Side chain changes in a minibinder against a DUF86 domain-containing protein

The binder covers a mostly helical surface of a DUF86 domain-containing protein from Alphaproteobacteria, where a nonpolar patch lies among charged side chains. It is a 75-residue minibinder that meets this surface mainly through its first and third helices.

Target sequence: MTANRLPDYLDHMRLAASEALDFLEGSSFNTFAEDRRTQKAVFMSLIFIGEAAARILERFPDFTAAHPEIAWVEMRGMRNRLTHVYFEVDLAIIWNTVQQELPRLLRSLEPQ

Starting binder sequence: MSRNENKEIWRLLYKILASQDREVFEEQKKEVEEMLKGVPSDSESARILRMLLRLIDMFLEDIEEDAEEVEEEEE

Backbone model:
Amino acid sequence: MTANRLPDYLDHMRLAASEALDFLEGSSFNTFAEDRRTQKAVFMSLIFIGEAAARILERFPDFTAAHPEIAWVEMRGMRNRLTHVYFEVDLAIIWNTVQQELPRLLRSLEPQ
Amino acid sequence: MSRNENKEIWRLLYKILASQDREVFEEQKKEVEEMLKGVPSDSESARILRMLLRLIDMFLEDIEEDAEEVEEEEE
Repeated sequence: MTANRLPDYLDHMRLAASEALDFLEGSSFNTFAEDRRTQKAVFMSLIFIGEAAARILERFPDFTAAHPEIAWVEMRGMRNRLTHVYFEVDLAIIWNTVQQELPRLLRSLEPQ
Repeated sequence: MSRNENKEIWRLLYKILASQDREVFEEQKKEVEEMLKGVPSDSESARILRMLLRLIDMFLEDIEEDAEEVEEEEE
């Protein structure tokens, strides 16, 4: 047992969260709701975040237990919804996730 | 960006998420790299394709580490 992959997963989460915020920079909800290409880019970013969270939950459960401020299971749940039923997704929920939860996630993931 | 680019990226993503096979990941990585050459480097498509490459690399590294862990458990 020699390699610790946790920093790589955390880096992936940070980059994907930053990309989602960048895709929506300067946008309003109405602009987002009418721009299907940007919607799909944001959906993919959230899937990337949720996949990394699923891997961390699986391979590093002690870390996720030590960091309950990070919504690991909820991010995995979002990935599952977006990969299976994205056409039924509530865009207001997606918008609020990006605007409210991703900045909090990034602060929680800042290097110490 | 275009409908065709979005459709192809989604198909690649689903194939990668459904697989655990190194050969599938290696084939998909080459396809993503080729698509990346065909799009502007500052485009939404390029940004998504680079994140997809990182995901594929994560999966390939996990496969290598899992194989190394099996070897290290030998006495």

The target's patch includes Phe23, Met44, Ile47 and Phe48, with Arg37 and Lys40 toward one end and Arg5, Arg55 and Arg59 toward the other. All structures and shifts in binding here come from computation, and none has been measured. Each mutant is compared with the baseline, the best design so far, which is initially the starting binder. Changes always refer to binder residues.

The first mutant, Glu68→Asp, shortens an acidic side chain in helix 3 that has no stable contact with the target. Predicted affinity is essentially unchanged. The aspartate finds no partner either, and the starting design remains the baseline.

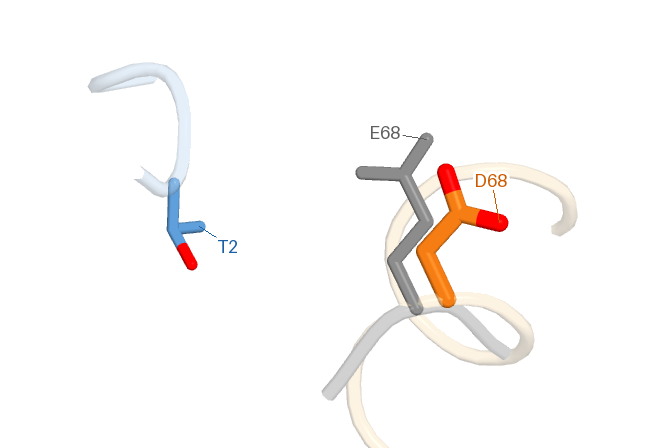
Glu68→Asp near the target's Thr2, with the old side chain in gray, the new one in orange and target residues in blue. Only one of the repeated predictions is pictured each time, with dashes for its possible hydrogen bonds; some don't hold up in repeat predictions, and the text doesn't count them.

Ser2→Asp alters a loop residue that only grazes the target's Arg37. The predicted affinity stays about where it was. Although an acid could in principle pair with that arginine, the aspartate makes no lasting contact, and it is not kept.

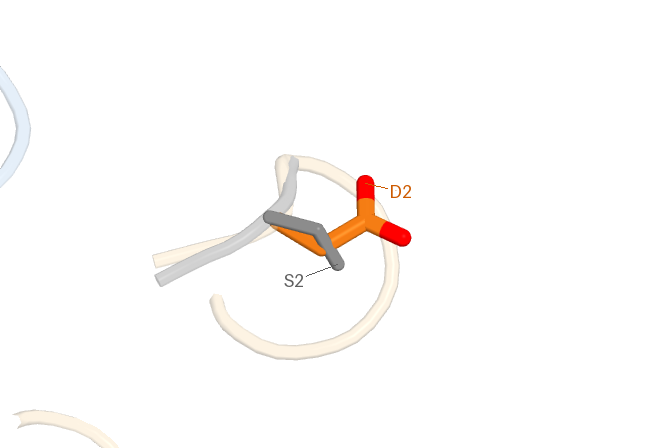
Ser2→Asp, with no target residue close enough to be drawn.

Ser45→Glu puts a longer, acidic side chain at a helix 3 position that has no regular partner. Predicted affinity increases. The glutamate forms a salt bridge with the target's Arg37, which loses its hydrogen bond to the backbone of the binder's Met1. The charge pair probably more than repays that loss, and this mutant becomes the baseline.

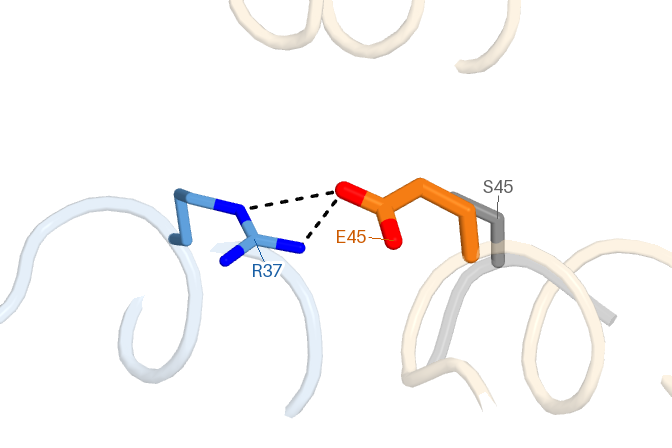
Ser45→Glu beside the target's Arg37.

Next door, Glu44→Ala trims a residue that rests against the target's Phe23 and hydrogen bonds to Thr38. There is little change in predicted affinity. Alanine still touches Phe23 but cannot make the hydrogen bond, which suggests that this bond is dispensable. The baseline keeps Glu44.

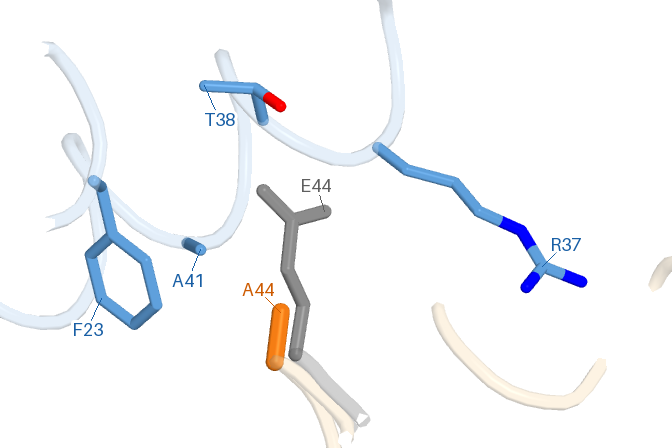
Glu44→Ala with the target's Phe23, Arg37, Thr38 and Ala41.

Arg47→Gln + Ile48→Leu + Phe59→Ile + Glu65→His ranges along helix 3. On the target, the arginine pairs with Glu19 and Asp22, the isoleucine touches Phe23, Ala41 and Met44, the phenylalanine lies against Glu51 and Arg55, and the glutamate meets Arg5. Predicted affinity holds roughly level. Gln47 gives up the salt bridges, Leu48 retains Ala41 and Met44, Ile59 only skims Arg55, and His65 stays by Arg5. The bridges may matter little, though gains and losses could be cancelling. None of these changes is carried forward.

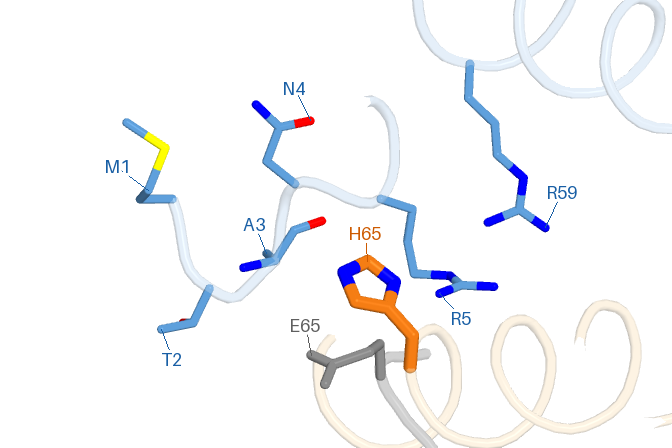
Glu65→His near the target's first residues, Met1 to Arg5, and its Arg59.

Tyr14→Lys replaces a helix 1 ring that leans on the target's Thr83. Predicted affinity decreases sharply, and the mutant is dropped. The complex can no longer be modelled with confidence, so there are no new contacts to interpret. A flexible, charged chain may be a poor substitute for the ring's broad surface.

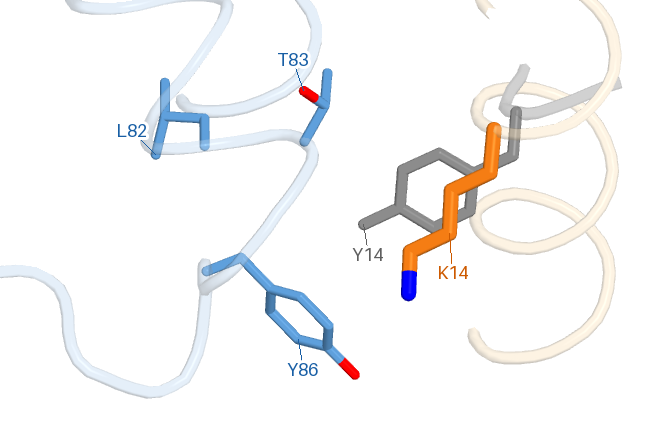
Tyr14→Lys with the target's Leu82, Thr83 and Tyr86.

In Ser2→Lys + Ile48→Met + Glu61→Ala + Glu65→Tyr, the serine starts without a partner and the isoleucine touches the target's Phe23, Ala41 and Met44. Glu61 sits near the like charge of the target's Asp8, and Glu65 lies against its Arg5. The result is an increase in predicted affinity. Lys2 stays free, Met48 contacts Ala41 and Met44, Ala61 brushes Arg5, and Tyr65 rests against that arginine. The binder's Trp10 also gains a hydrogen bond to the backbone of the target's Lys40. Relief of repulsion near Asp8 and a ring beside Arg5 are plausible benefits, but no single change can be credited. All four enter the baseline.

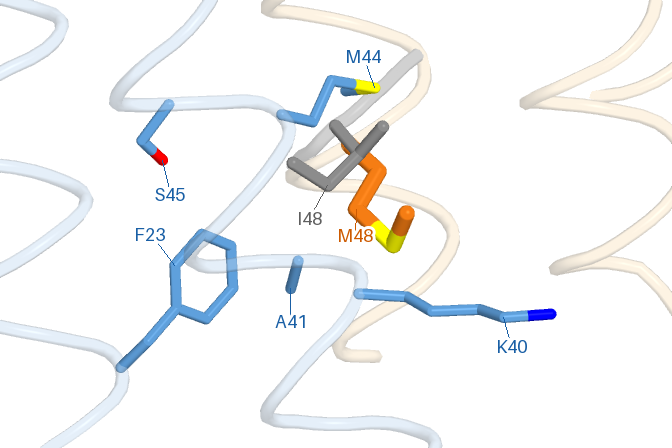
Ile48→Met among the target's Phe23, Lys40, Ala41, Met44 and Ser45.

Arg54→Thr shortens a helix 3 residue that touches the target's Leu15. Predicted affinity hardly moves. Threonine keeps that contact and adds His12, so neither length nor positive charge seems essential here. The baseline stays as it is.

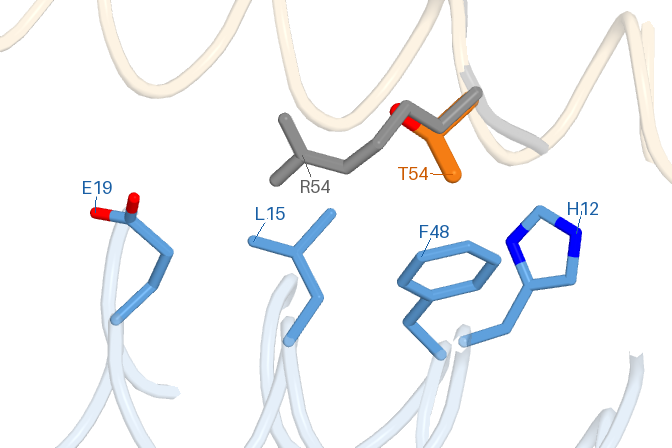
Arg54→Thr with the target's His12, Leu15, Glu19 and Phe48.

Leu55→Ile reshapes a side chain lying against the target's Phe48 and Glu51. The two isomers give similar predicted affinity. Isoleucine loses Glu51 but holds on to Phe48, perhaps the more useful partner for a nonpolar residue. Leucine is retained.

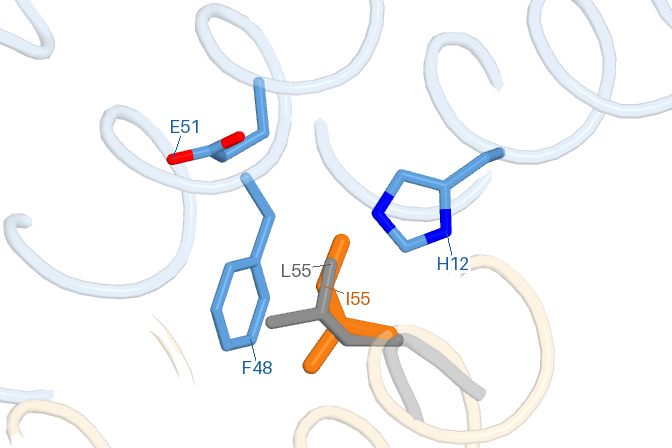
Leu55→Ile with the target's His12, Phe48 and Glu51.

Glu44→Phe + Glu45→Gln + Ala61→Phe + Asp66→Glu alters both ends of helix 3. Beforehand, Glu44 contacts the target's Phe23, Thr38 and Ala41, Glu45 pairs with Arg37, Ala61 grazes Arg5, and Asp66 pairs with Arg59. Predicted affinity decreases, and the set is left behind. Phe44 meets Phe23, Arg37 and Ala41, Phe61 lies against Arg5, and Glu66 preserves its salt bridge, but Gln45 has no partner. Losing the bridge to Arg37 is a likely cost, given the earlier gain from Ser45→Glu, although this mutant does not isolate it.

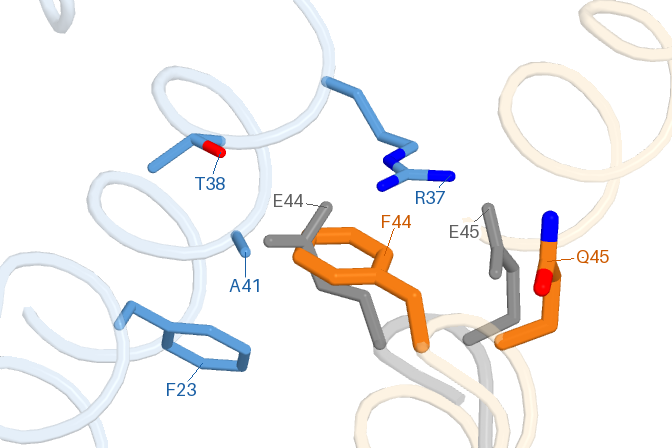
Glu44→Phe and Glu45→Gln with the target's Phe23, Arg37, Thr38 and Ala41.

Tyr14→Ser + Glu44→Thr + Met51→Trp + Phe59→Glu involves both contacting helices. In the baseline, the tyrosine lightly touches the target's Leu82, Thr83 and Tyr86, and the glutamate hydrogen bonds to Thr38. The methionine nestles among Glu19, Phe23, Met44, Ser45 and Phe48, while the phenylalanine covers Glu51 and Arg55. A large decrease in predicted affinity follows. Ser14 loses touch, Thr44 meets Arg37, and Trp51 trades Phe23, Met44 and Ser45 for His12, Leu15 and Ala16. Glu59 pairs with Arg55 but also approaches the negative Glu51. Lost packing and repulsion could both contribute, and nothing is kept.

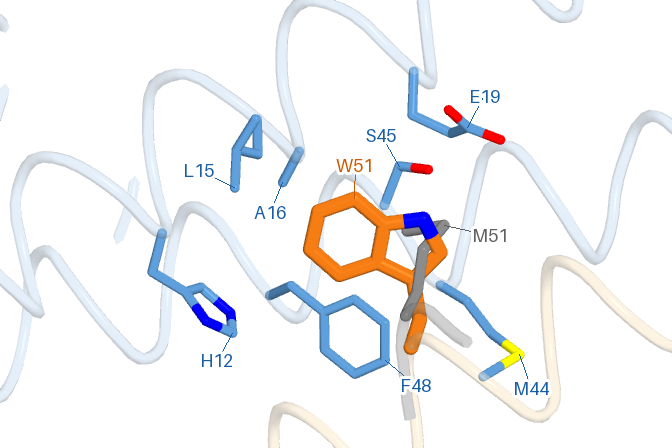
Met51→Trp among the target's His12, Leu15, Ala16, Glu19, Met44, Ser45 and Phe48.

Asp62→Arg reverses the charge of a helix 3 residue that forms salt bridges with the target's Arg5 and Arg55 and hydrogen bonds to Tyr9. Predicted affinity decreases steeply. The arginine pairs with Glu51 but sits close to the target's Arg55 and Arg79. The binder shifts, and its Trp10 loses the target's Phe43 and Met44. Placing a positive charge among arginines probably destabilizes the original arrangement, and Asp62 stays.

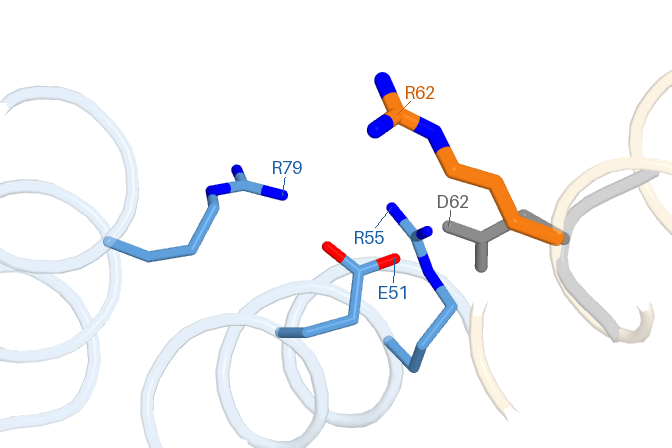
Asp62→Arg with the target's Glu51, Arg55 and Arg79, the old binder laid onto the new pose.

Met48→Trp enlarges a residue that sits against the target's Ala41 and Met44. This brings a decrease in predicted affinity. Tryptophan reaches Phe23 and Arg37 and keeps Ala41, but leaves Met44, while the hydrogen bonds from the binder's Trp10 and Glu44 disappear. The rigid ring may be too bulky for a site that accepts isoleucine, leucine and methionine. It is not adopted.

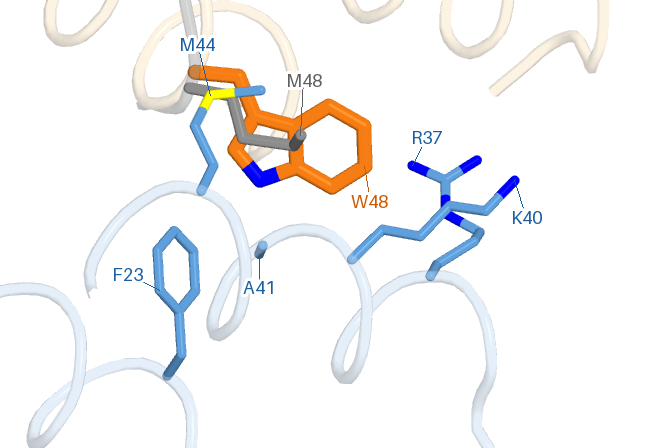
Met48→Trp with the target's Phe23, Arg37, Lys40, Ala41 and Met44.

Met51→Lys puts a charge on the residue lodged among the target's Glu19, Phe23, Met44, Ser45 and Phe48. Predicted affinity decreases greatly, so methionine remains. Lysine gains a salt bridge to Glu19 and a hydrogen bond to Ser45, but loses both phenylalanines, and the binder's Arg47 no longer pairs with Glu19. The new polar contacts apparently cannot repay the lost packing and the cost of drawing a charge out of water.

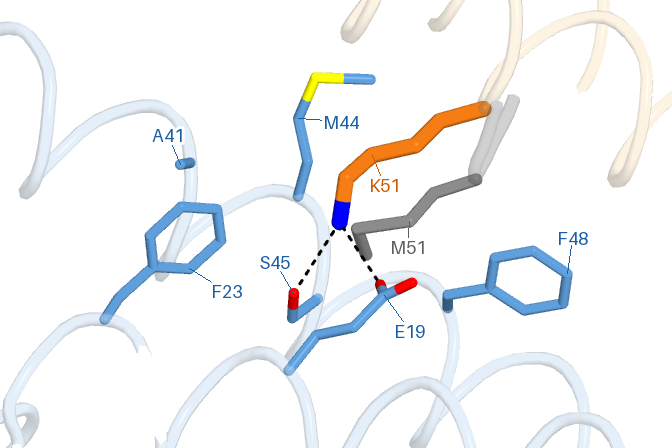
Met51→Lys among the target's Glu19, Phe23, Ala41, Met44, Ser45 and Phe48.

Leu13→Thr + Leu17→Met + Glu44→Gly + Met48→Tyr again spans both helices. On the target, Leu13 contacts Met44 and Phe48, Leu17 meets Glu51, the glutamate touches Phe23, Thr38 and Ala41, and the methionine rests on Ala41 and Met44. The mutant shows a large decrease in predicted affinity and is discarded. Thr13 only skims Met44 and Ile47, and Gly44 touches nothing. Met17 extends to Ile47, Arg79 and Thr83, while Tyr48 lies against Lys40 and Met44. Thinner coverage of the nonpolar patch and a glycine within a helix are both possible causes.

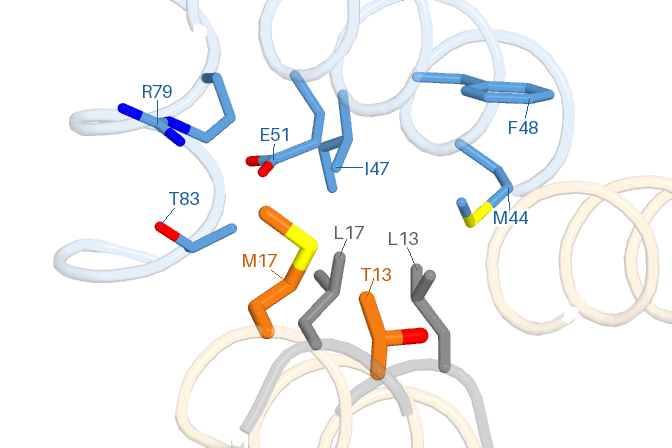
Leu17→Met and Leu13→Thr with the target's Met44, Ile47, Phe48, Glu51, Arg79 and Thr83.

Phe59→Gln exchanges the ring lying over the target's Glu51 and Arg55 for an amide. Predicted affinity decreases. Glutamine hydrogen bonds to Arg55, but the binder's Leu13 and Met51 both lose the target's Phe48. Since isoleucine was tolerated in an earlier combination, nonpolar character may matter more here than the ring itself. Phe59 stays in the baseline.

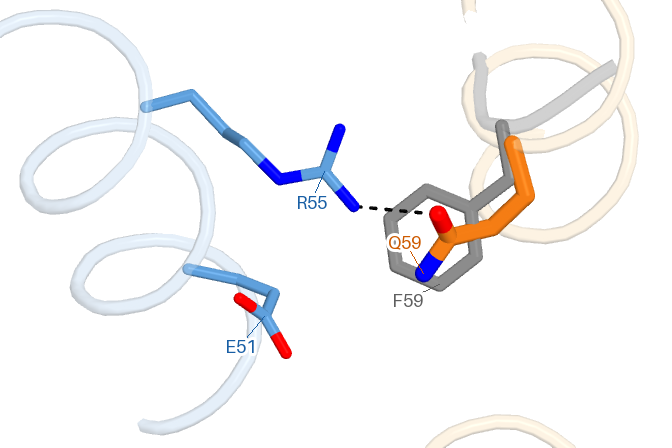
Phe59→Gln beside the target's Glu51 and Arg55.

Asn6→Met alters a helix 1 residue that touches the target's Lys40. Here predicted affinity increases. Methionine contacts both Lys40 and Arg37, and the binder's Leu52 gains the target's Met44, although Trp10 loses its hydrogen bond. Lysine and arginine have long hydrocarbon stems, which a flexible nonpolar side chain can plausibly cover better than asparagine does. This mutant is the new baseline.

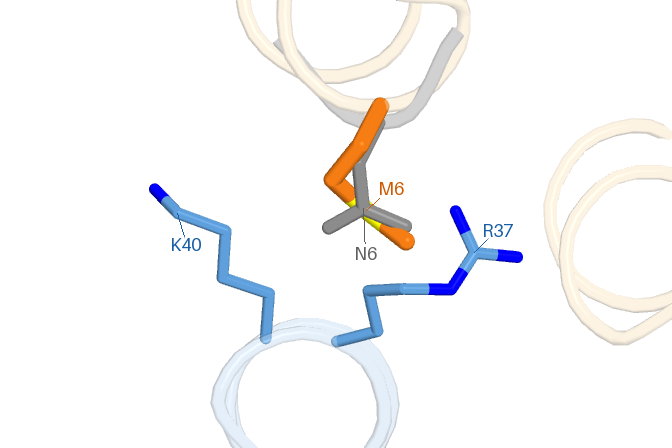
Asn6→Met beside the target's Arg37 and Lys40.

Glu69→Lys reverses a charge in helix 3 that has no settled contact with the target. No appreciable difference appears in predicted affinity. The lysine is also unpartnered, probably remaining in solvent, and it is not kept.

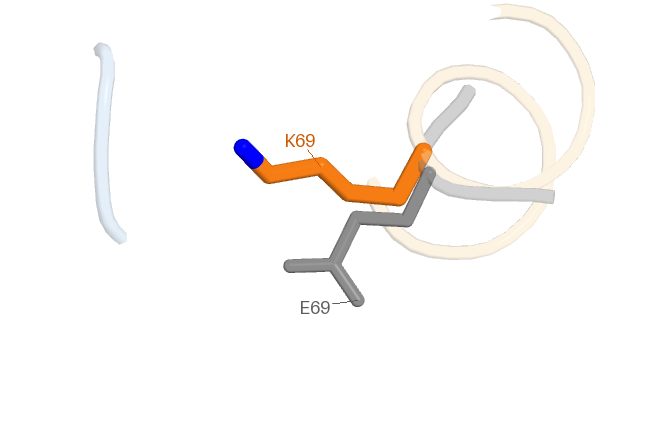
Glu69→Lys, with no target residue near enough to be drawn.

Tyr14→Phe + Glu44→Arg + Met58→Gln + Asp62→Asn replaces residues that all touch the target. The tyrosine meets Thr83, the glutamate Phe23 and Thr38, and the methionine Arg5, Tyr9 and His12, while the aspartate bridges Arg5 and Arg55 and hydrogen bonds to Tyr9. Predicted affinity decreases by a wide margin. Phe14 adds Tyr86 and Gln58 hydrogen bonds to His12, but Arg44 approaches the like charge of Arg37, and Asn62 keeps the bond to Tyr9 without either salt bridge. The missing negative charge is a reasonable suspect, though the changes cannot be separated. The baseline stands.

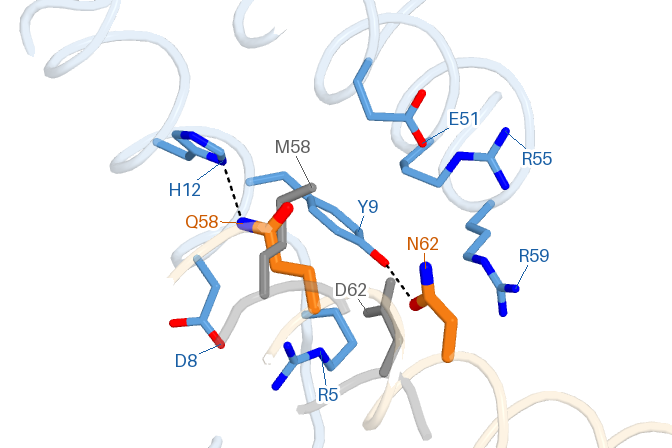
Met58→Gln and Asp62→Asn with the target's Arg5, Asp8, Tyr9, His12, Glu51, Arg55 and Arg59.

The best design overall carries Ser2→Lys + Asn6→Met + Ser45→Glu + Ile48→Met + Glu61→Ala + Glu65→Tyr. Its predicted affinity is far higher than that of the starting binder, and its interface is modelled with confidence.

Final binder sequence: MKRNEMKEIWRLLYKILASQDREVFEEQKKEVEEMLKGVPSDSEEARMLRMLLRLIDMFLADIEYDAEEVEEEEE

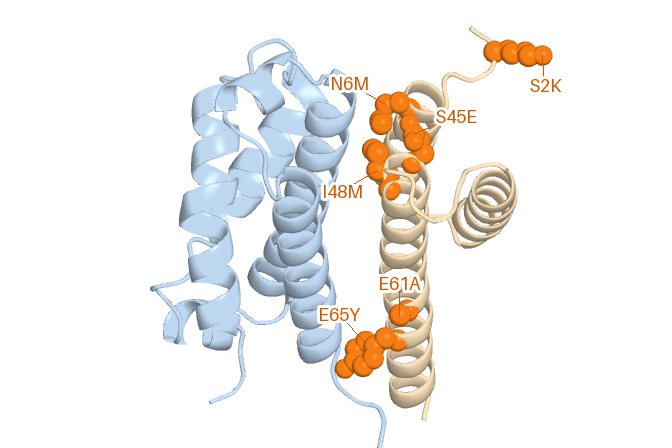
The whole final complex, with the target in pale blue, the binder in pale orange and side chains that differ from the start as orange spheres.

For this target, the predictions favor nonpolar coverage of the patch around its Met44 and Phe48. The binder's Ile9, Trp10, Leu13, Met48, Met51, Leu52 and Leu55 provide it, though not all were varied. Position 51 does best with methionine, and position 48 suits an aliphatic side chain. Around the patch, the favored binder residues are methionine at 6 against the target's Arg37 and Lys40, tyrosine at 14 against Thr83, and a nonpolar residue at 59 against Arg55.

The predictions also favor acids that reach the target's arginines, chiefly the binder's Asp62 between Arg5 and Arg55 and its Glu45 beside Arg37. Ala61 and Tyr65 have support only as part of a group, while positions 2, 44, 54, 68 and 69 tolerate the single changes tried. The things to avoid are positive charge at binder positions 14, 51 and 62, a bulky ring at 48, and a polar side chain at 59, even when the replacement offers a new salt bridge or hydrogen bond.